The target is ribosomal protein S1 from Bacillales, or possibly one domain of it: MEENVIISALKRSLNEGVMVSVYSSYIEPEKCSVGYIDFITSEHFIMKHVAPDGNYDGYIVRRIEDVFRVDINGEYEKNLELLYNLQKQQHQAFVKNNKTKDLFEETLIFAQKNNLVVTICIDETENQDDIVGFVKNISVQGVTISRVSLNGLVDGETSIFIGHMIRMDCDTADEKKYKLLFSHKKN

The starting design is a 69-residue minibinder: MSENVETVEELQEAVDRMLEEGVDAEEILEFVREKAREIREKTKEPLLDHHVGQMEGLIRVHAKEKEEQ

The two are predicted to dock like this:
């Protein structure tokens, strides 16, 4: 089967190191995520996410099938890349050889190792709240999240299958806020 | 100072002008926040927050470069 134009565009960011804008929210179709594509599989991609002001904004994992538009080399993307570099921002690359690995799993391992907060969605209808917290345990098929409320308080644990994950955010401004509140209130 | 900043494009033009004129960065940031709020109340401008964020980043970088001169 011929590679579609969306996959080709994502691969340009990966291979050329250029910033892209990715539109993948049918609920909010006017919004996009901007950054560098770090890794692509047949089903998912990881983006080094960049905030509108050019600062580091963590990592996101998304389904390729949800992407309906990719913008490359536009004035916005070029300006954001300039701001990112002028402000000396950088991300870590953490995906190794992944012929047999899931990008959600790789990101969970990275988050656990670095004690980062994640936000996970498993409900395509968005009727359930996202799962927010620290990665407690990763097994072959699942993960246990030590939940943190939006106000930084301990809120139990959630166990889910990695294969049910639709999207994940790691260490973005929101997750940093939750971690900051958690750390302050634990003291 | 222009009173008719009703679009993102007009806001960007005003910011560029104020930066060229050497207006203080905090004054420009306050102007941007006020006008962005007004634009948001009047319209559903797509990507307003993206463009505003980029303007804020530019203003801050410009201010830092002046300090290092």
């Amino acid at each position: 089967m011929e590679e579609n134009v969306i996959i080709s565009a994502l691969k340009r960011s990966l291979n050329e190191g250029v910033m892209v804008s990715v539109y993948s929210s049918y609920i909010e179709p006017e919004k996009c995520s901007v950054g560098y594509i770090d890794f692509i599989t047949s089903e998912h991609f990881i983006m080094k996410h960049v905030a509108p002001d050019g600062n580091y904004d963590g990592y996101i994992v998304r389904r390729i099938e949800d992407v309906f538009r990719v913008d490359i080399n536009g004035e916005y993307e070029k300006n954001l890349e300039l701001l990112y570099n002028l402000q000396k921002q950088q991300h870590q690359a953490f995906v190794k050889n992944n012929k047999t690995k899931d990008l959600f799993e790789e990101t969970l391992i990275f988050a656990q190792k670095n004690n980062l907060v994640v936000t996970i969605c498993i409900d395509e209808t968005e009727n359930q709240d996202d799962i927010v917290g620290f990665v407690k345990n990763i097994s072959v098929q699942g993960v246990t999240i030590s939940r943190v409320s939006l106000n930084g308080l301990v809120d139990g644990e959630t166990s889910i299958f990695i294969g049910h994950m639709i999207r994940m955010d790691c260490d973005t401004a929101d997750e940093k806020k939750y971690k900051l509140l958690f750390s302050h209130k634990k003291n | 100072m222009s009173e008719n900043v009703e679009t993102v494009e007009e806001l960007q033009e005003a910011v560029d002008r104020m930066l060229e004129e050497g207006v203080d960065a905090e004054e420009i940031l306050e102007f941007v926040r006020e006008k962005a709020r007004e634009i948001r109340e009047k319209t559903k401008e797509p990507l307003l927050d993206h463009h505003v964020g980029q303007m804020e980043g530019l203003i801050r970088v410009h201010a830092k470069e002046k300090e290092e001169q």

The site on the target combines a helical surface (Glu75, Tyr76, Asn79, Leu80, Leu82, Leu83, Leu86 and Gln87) with loop residues Glu30, Cys32, Pro52 and Asp53. The binder meets it mainly through its third helix. Every structure and outcome here is a computed prediction, with nothing measured at the bench.

Step 1 changes histidine 50 to asparagine and histidine 51 to tyrosine, both in helix 3. His50 hydrogen-bonds to the backbone of target Cys32 and rests against Cys32, Pro52 and Tyr76, while His51 only grazes Tyr76. The result is a predicted gain, and this becomes the working design. Both new residues lie against target Tyr76, and Asn50 also hydrogen-bonds to it. Engaging that ring more fully probably outweighs the lost contacts, though neither substitution can be credited alone.

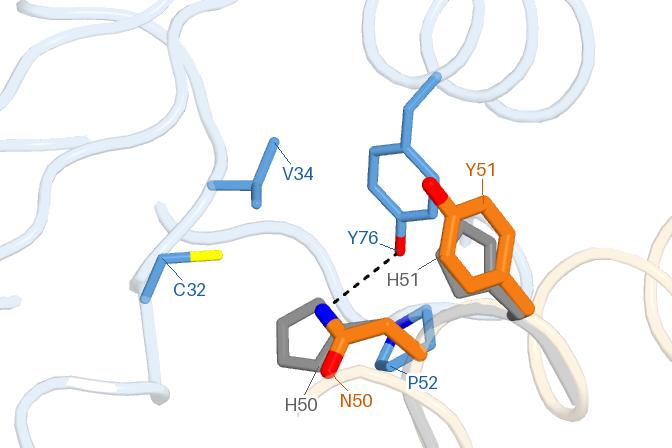
Histidine 50 to asparagine and histidine 51 to tyrosine, with old side chains gray, new ones orange, and target residues including Cys32, Pro52 and Tyr76 blue. The close-ups each come from a single predicted structure, whose polar contacts are dashed; the text follows the consensus of the predictions, so the two can differ.

Step 2 tries glutamine 54 to serine and glutamate 65 to methionine, further along helix 3. Gln54 shares a backbone hydrogen bond with target Pro52, bonds to the backbone of Tyr76, and leans on Tyr76 and Asn79. Glu65 just brushes target Leu86. Predicted affinity falls sharply, so the pair is dropped. Ser54 bonds only to target Pro52, and Met65 finds no lasting contact. Serine is probably too small to bridge the target's loop and helix.

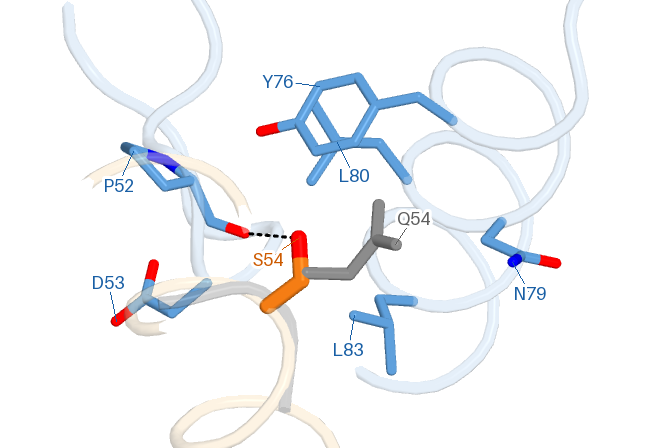
Glutamine 54 to serine, near target Pro52, Tyr76 and Asn79.

Step 3 pairs leucine 47 to methionine, in the loop before helix 3, with glycine 53 to serine, in the helix. Leu47 lightly touches target Tyr23, Glu30 and Cys32, and Gly53 skims Pro52 and Asp53. The variant is predicted to bind more weakly and is set aside. Met47 settles against target Cys32 and Tyr76, and Ser53 against Pro52, but binder Asn50 gives up its hold on Tyr76 for Pro52. That trade may contribute, but the contacts give no clear cause.

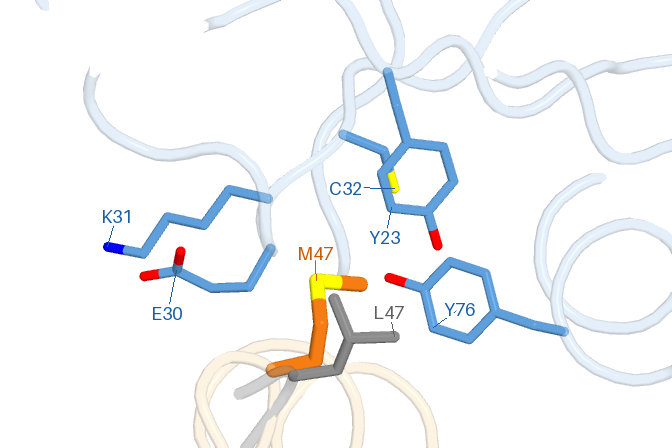
Leucine 47 to methionine, near target Glu30, Cys32 and Tyr76.

Step 4 changes asparagine 50 to proline and glutamine 54 to methionine. Both old residues touch target Tyr76 and hydrogen-bond to it. This gives a predicted loss, and the working design stands. Pro50 still touches Tyr76, and Met54 reaches target Tyr76, Asn79 and Leu83, but both bonds to Tyr76 vanish. The added nonpolar contact apparently does not repay them.

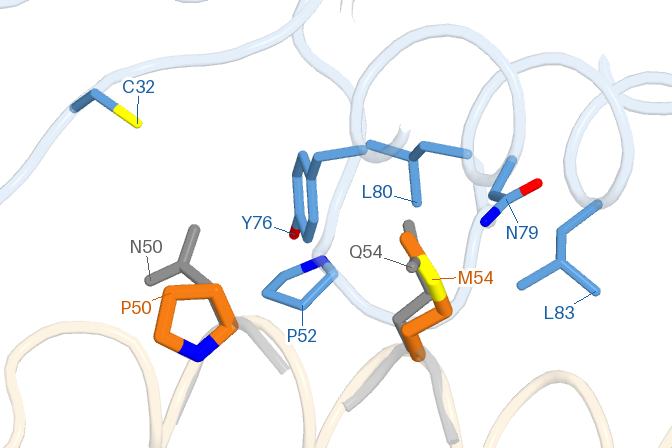
Asparagine 50 to proline and glutamine 54 to methionine, with target Tyr76, Asn79 and Leu83.

Step 5 makes two loop substitutions, lysine 44 to histidine and leucine 47 to methionine. Lys44 has no stable partner on the target, and Leu47 has only its glancing contacts. Predicted affinity rises, and both are carried forward. His44 hydrogen-bonds to target Glu30, and Met47 lies against Cys32 and Tyr76, this time without disturbing binder Asn50. Since step 3 also has Met47, the difference presumably comes from adding His44, omitting Ser53, or both.

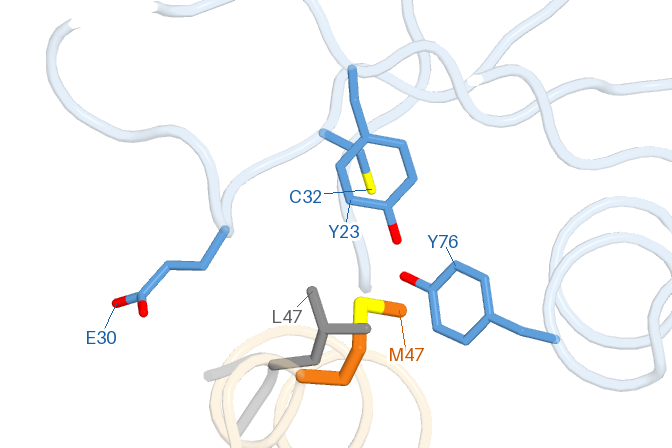
Leucine 47 to methionine, beside target Tyr23, Glu30, Cys32 and Tyr76.

Step 6 tries glutamine 12 to methionine, in helix 1, and glycine 53 to methionine. Gln12 makes no consistent contact, and Gly53 hardly reaches target Pro52 and Asp53. A large predicted loss follows, and neither is kept. Met53 covers those two loop residues and Met12 grazes target Glu75, but binder Met47 and Asn50 both let go of Tyr76. A side chain at 53 may shift the binder away from that ring, with little here to compensate.

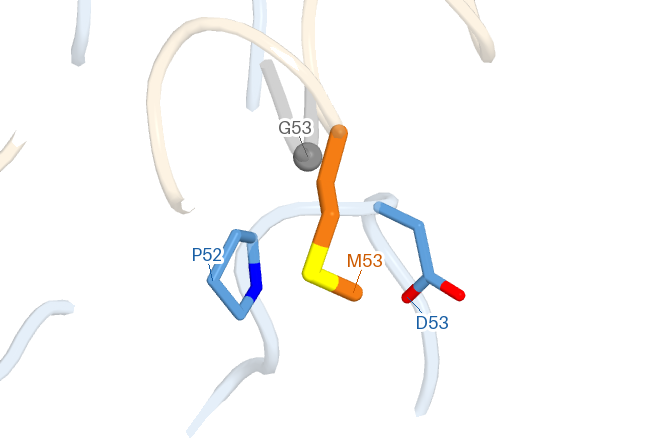
Glycine 53 to methionine, facing target Pro52 and Asp53.

Step 7 combines glycine 53 to methionine with glutamine 54 to threonine. Gly53 sits loosely by target Pro52 and Asp53, while Gln54 spans Pro52, Tyr76 and Asn79. The variant is predicted to bind more tightly and becomes the working design.

Met53 again covers the loop, and binder Met47 and Asn50 again leave Tyr76. Thr54, however, keeps the backbone bond to target Pro52, adds another bond to that backbone, hydrogen-bonds to Tyr76, and nestles among Tyr76, Asn79 and Leu80. Binder Gln12 now bonds to target Asn79, although binder Asp16 comes near the similarly charged Glu75. Threonine's hydroxyl and methyl plausibly suit this partly polar pocket and make up for the shift. Position 12 also differs from step 6, so threonine's share is not isolated.

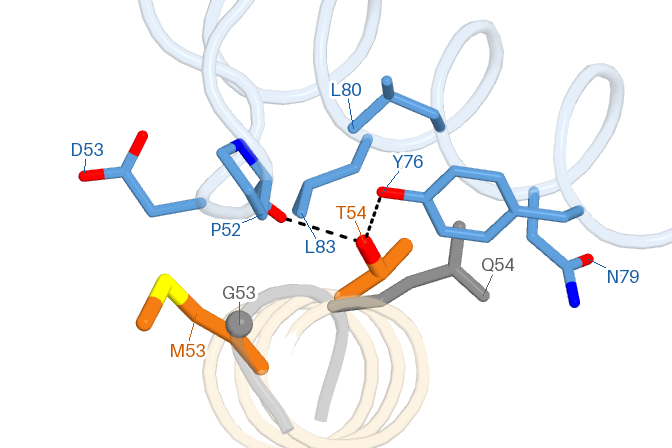
Glycine 53 to methionine and glutamine 54 to threonine, with target Pro52, Asp53, Tyr76, Asn79 and Leu80.

Step 8 changes proline 46 to arginine, in the loop, and tyrosine 51 to phenylalanine. Pro46 rests on target Glu30, and Tyr51 on Tyr76. Predicted affinity falls steeply, and the pair is discarded. The binder can no longer be placed reliably, so there are no contacts to interpret. Losing proline's rigidity or tyrosine's hydroxyl could be responsible.

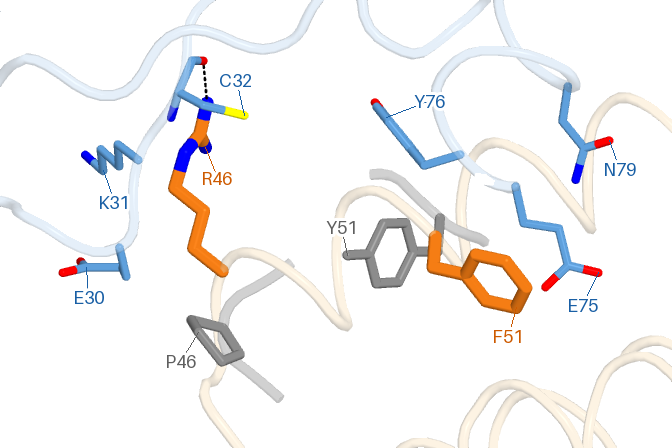
Proline 46 to arginine and tyrosine 51 to phenylalanine, near target Glu30, Glu75 and Tyr76.

Step 9 takes methionine 53 to phenylalanine and threonine 54 to serine. Met53 lies over target Pro52 and Asp53, and Thr54 links Pro52 to the target's helix. This variant is predicted to bind far more weakly and is not kept. Its position on the target is also uncertain. A rigid ring may fit the loop poorly, and serine lacks the methyl that probably helps fill the pocket.

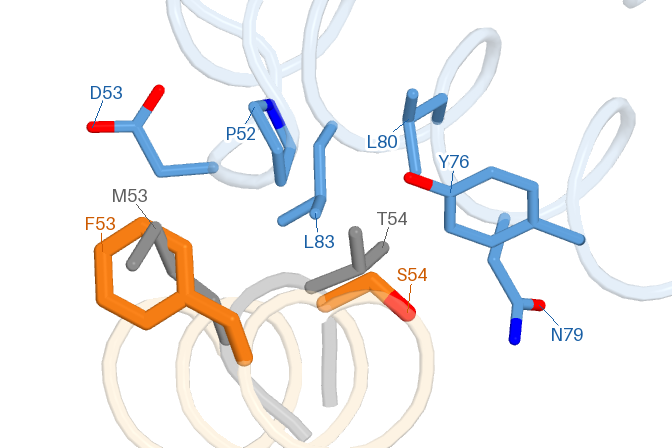
Methionine 53 to phenylalanine and threonine 54 to serine, with target Pro52, Asp53 and Tyr76.

Step 10 changes glycine 22 to asparagine, in a loop, and isoleucine 28 to methionine, in helix 2. Neither old residue engages the target. Predicted affinity is essentially unchanged, and the working design stays. The new side chains also remain off the interface, which likely explains the result, and binder Gln12 picks up a contact with target Glu75 to no evident benefit.

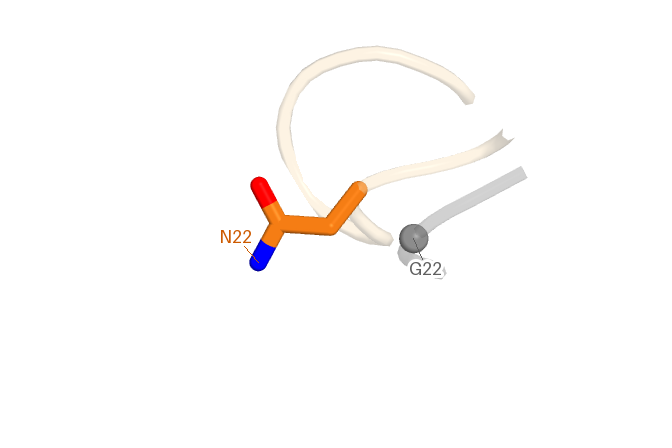
Glycine 22 to asparagine, with no target residue near enough to draw.

Step 11 tries glutamine 12 to tyrosine and threonine 54 to leucine. Gln12 hydrogen-bonds to target Asn79, and Thr54 to Pro52 and Tyr76. The outcome is a predicted loss, so both are dropped. Tyr12 preserves the Asn79 bond. Leu54 touches target Tyr76, Asn79, Leu80 and Leu83 but makes none of threonine's hydrogen bonds, and binder Leu58 slips off Asn79 and Leu82. Nonpolar bulk again seems a poor exchange for polar anchoring.

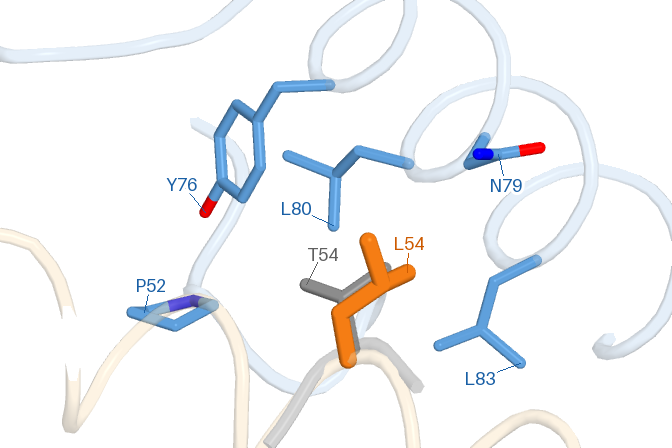
Threonine 54 to leucine, among target Pro52, Tyr76, Asn79, Leu80 and Leu83.

Step 12 changes asparagine 50 to isoleucine and methionine 53 to valine. Both old residues contact target Pro52, and Met53 also meets Asp53. Predicted affinity falls a long way, and the working design is retained. No dependable binding arrangement emerges, so any reason is a guess, but two more beta-branched residues could strain the start of helix 3.

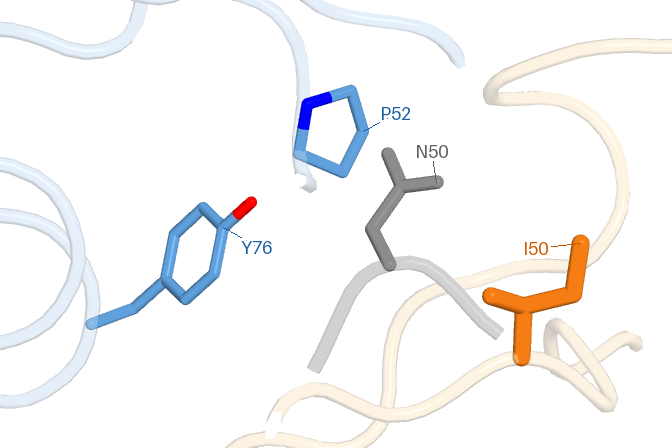
Asparagine 50 to isoleucine, overlaid on the working design's pose beside target Pro52 and Tyr76.

Step 13 pairs tyrosine 51 to leucine with threonine 54 to phenylalanine. Both old residues lie against target Tyr76, with Thr54 bonding to it and to Pro52. The predicted loss is large, and neither is adopted. Leu51 still touches Tyr76, but Phe54 leaves it, lying on target Asn79, Leu80 and Leu83 and keeping only its main-chain bond to Pro52. Binder Gln12 loses Asn79 and Met47 loses Cys32, suggesting that the whole binder sits differently.

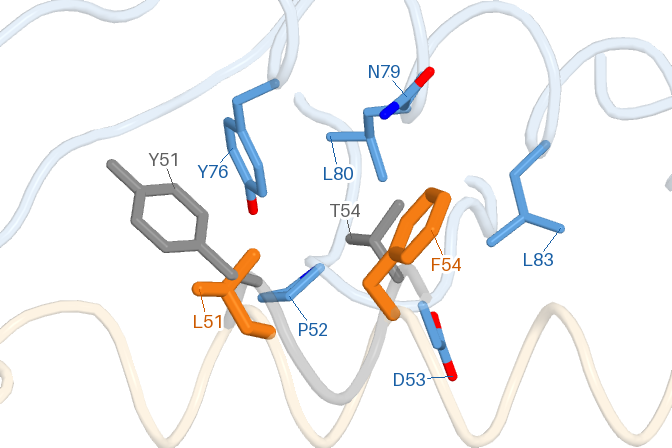
Tyrosine 51 to leucine and threonine 54 to phenylalanine, with target Pro52, Tyr76, Asn79 and Leu83.

Step 14 changes proline 46 to asparagine and tyrosine 51 to leucine. The old residues touch target Glu30 and Tyr76, respectively. The variant is predicted to bind much more weakly and is rejected. Both new residues keep those partners, so the contacts do not explain the drop. As in step 8, loop stiffness or something particular to tyrosine may matter.

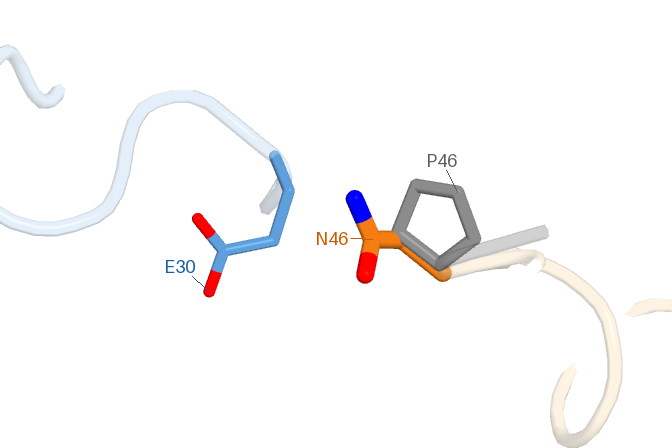
Proline 46 to asparagine, beside target Glu30.

Step 15 tries methionine 53 to glutamine and glycine 57 to alanine, one helical turn apart. Met53 covers target Pro52 and Asp53, while Gly57 scarcely meets Leu83. Predicted affinity falls, and the pair is left behind. Gln53 keeps only Pro52, and Ala57 contacts target Asp53 and Leu83. Binder Thr54 loses its main-chain bond to Pro52, its bond to Tyr76 and its contact with Asn79. The added methyl may wedge the helix outward, though glutamine could also be responsible.

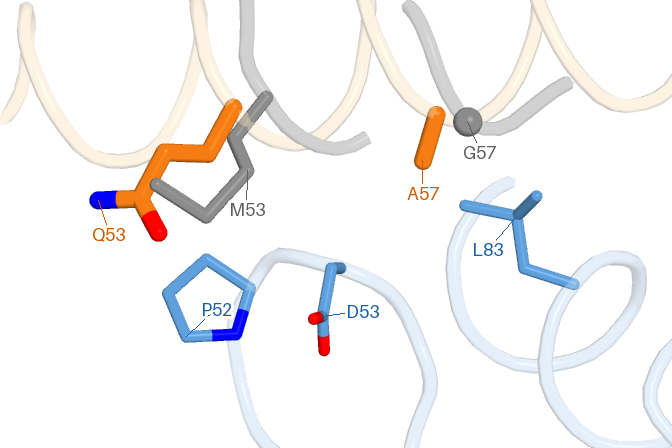
Methionine 53 to glutamine and glycine 57 to alanine, with target Pro52, Asp53 and Leu83.

Step 16 changes valine 61 to leucine and glutamate 65 to lysine, toward the C-terminus of helix 3. Val61 rests on target Leu86, which Glu65 only brushes. This brings a predicted loss, and neither is kept. Leu61 reaches both target Leu83 and Leu86, and Lys65 stays peripheral, so the contacts offer no clear reason.

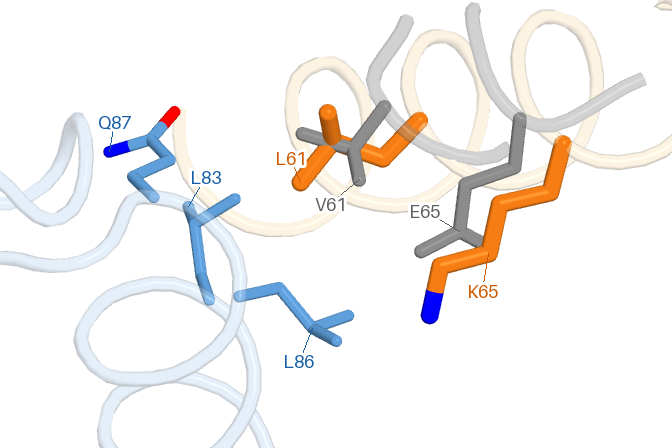
Valine 61 to leucine and glutamate 65 to lysine, near target Leu83, Leu86 and Gln87.

The best design overall is the one from step 7: MSENVETVEELQEAVDRMLEEGVDAEEILEFVREKAREIREKTHEPMLDNYVMTMEGLIRVHAKEKEEQ

It carries His44, Met47, Asn50, Tyr51, Met53 and Thr54. It is predicted to bind far more tightly than the start, and its interface is modelled with confidence.

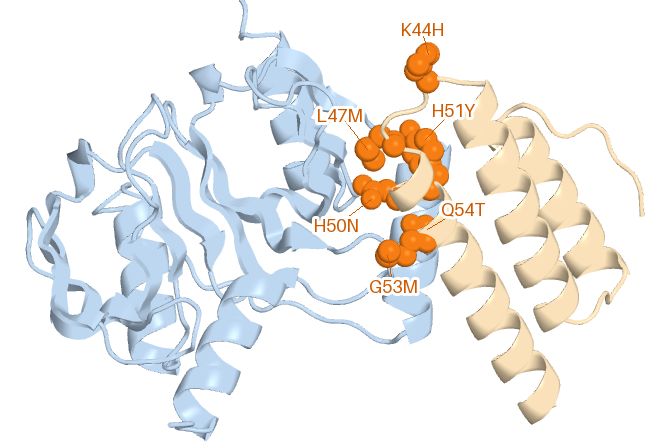
The final complex, with the target pale blue, the binder pale orange, and side chains that differ from the start as orange spheres.

For this target, the predictions favor a helix that bridges the Pro52 loop and the surface around Tyr76. Binder position 54 is central, and threonine, compact and able to hydrogen-bond to both sides, does best there alongside a flexible methionine at 53. Around them, the favored residues are tyrosine at 51 against target Tyr76, asparagine at 50 against Pro52, proline at 46 against Glu30 and methionine at 47 against Cys32. Binder Leu58 and Val61 supply aliphatic contacts to the target's leucines, and Gln12 gives Asn79 a polar partner.

The predictions disfavor variants with serine or a large nonpolar residue at 54, a replacement for Pro46 or Tyr51, or extra bulk at 57 or 61. All of these come from paired substitutions, so blame for any one is tentative. Added contact alone is a poor guide, especially when it costs the hydrogen bonds at position 54.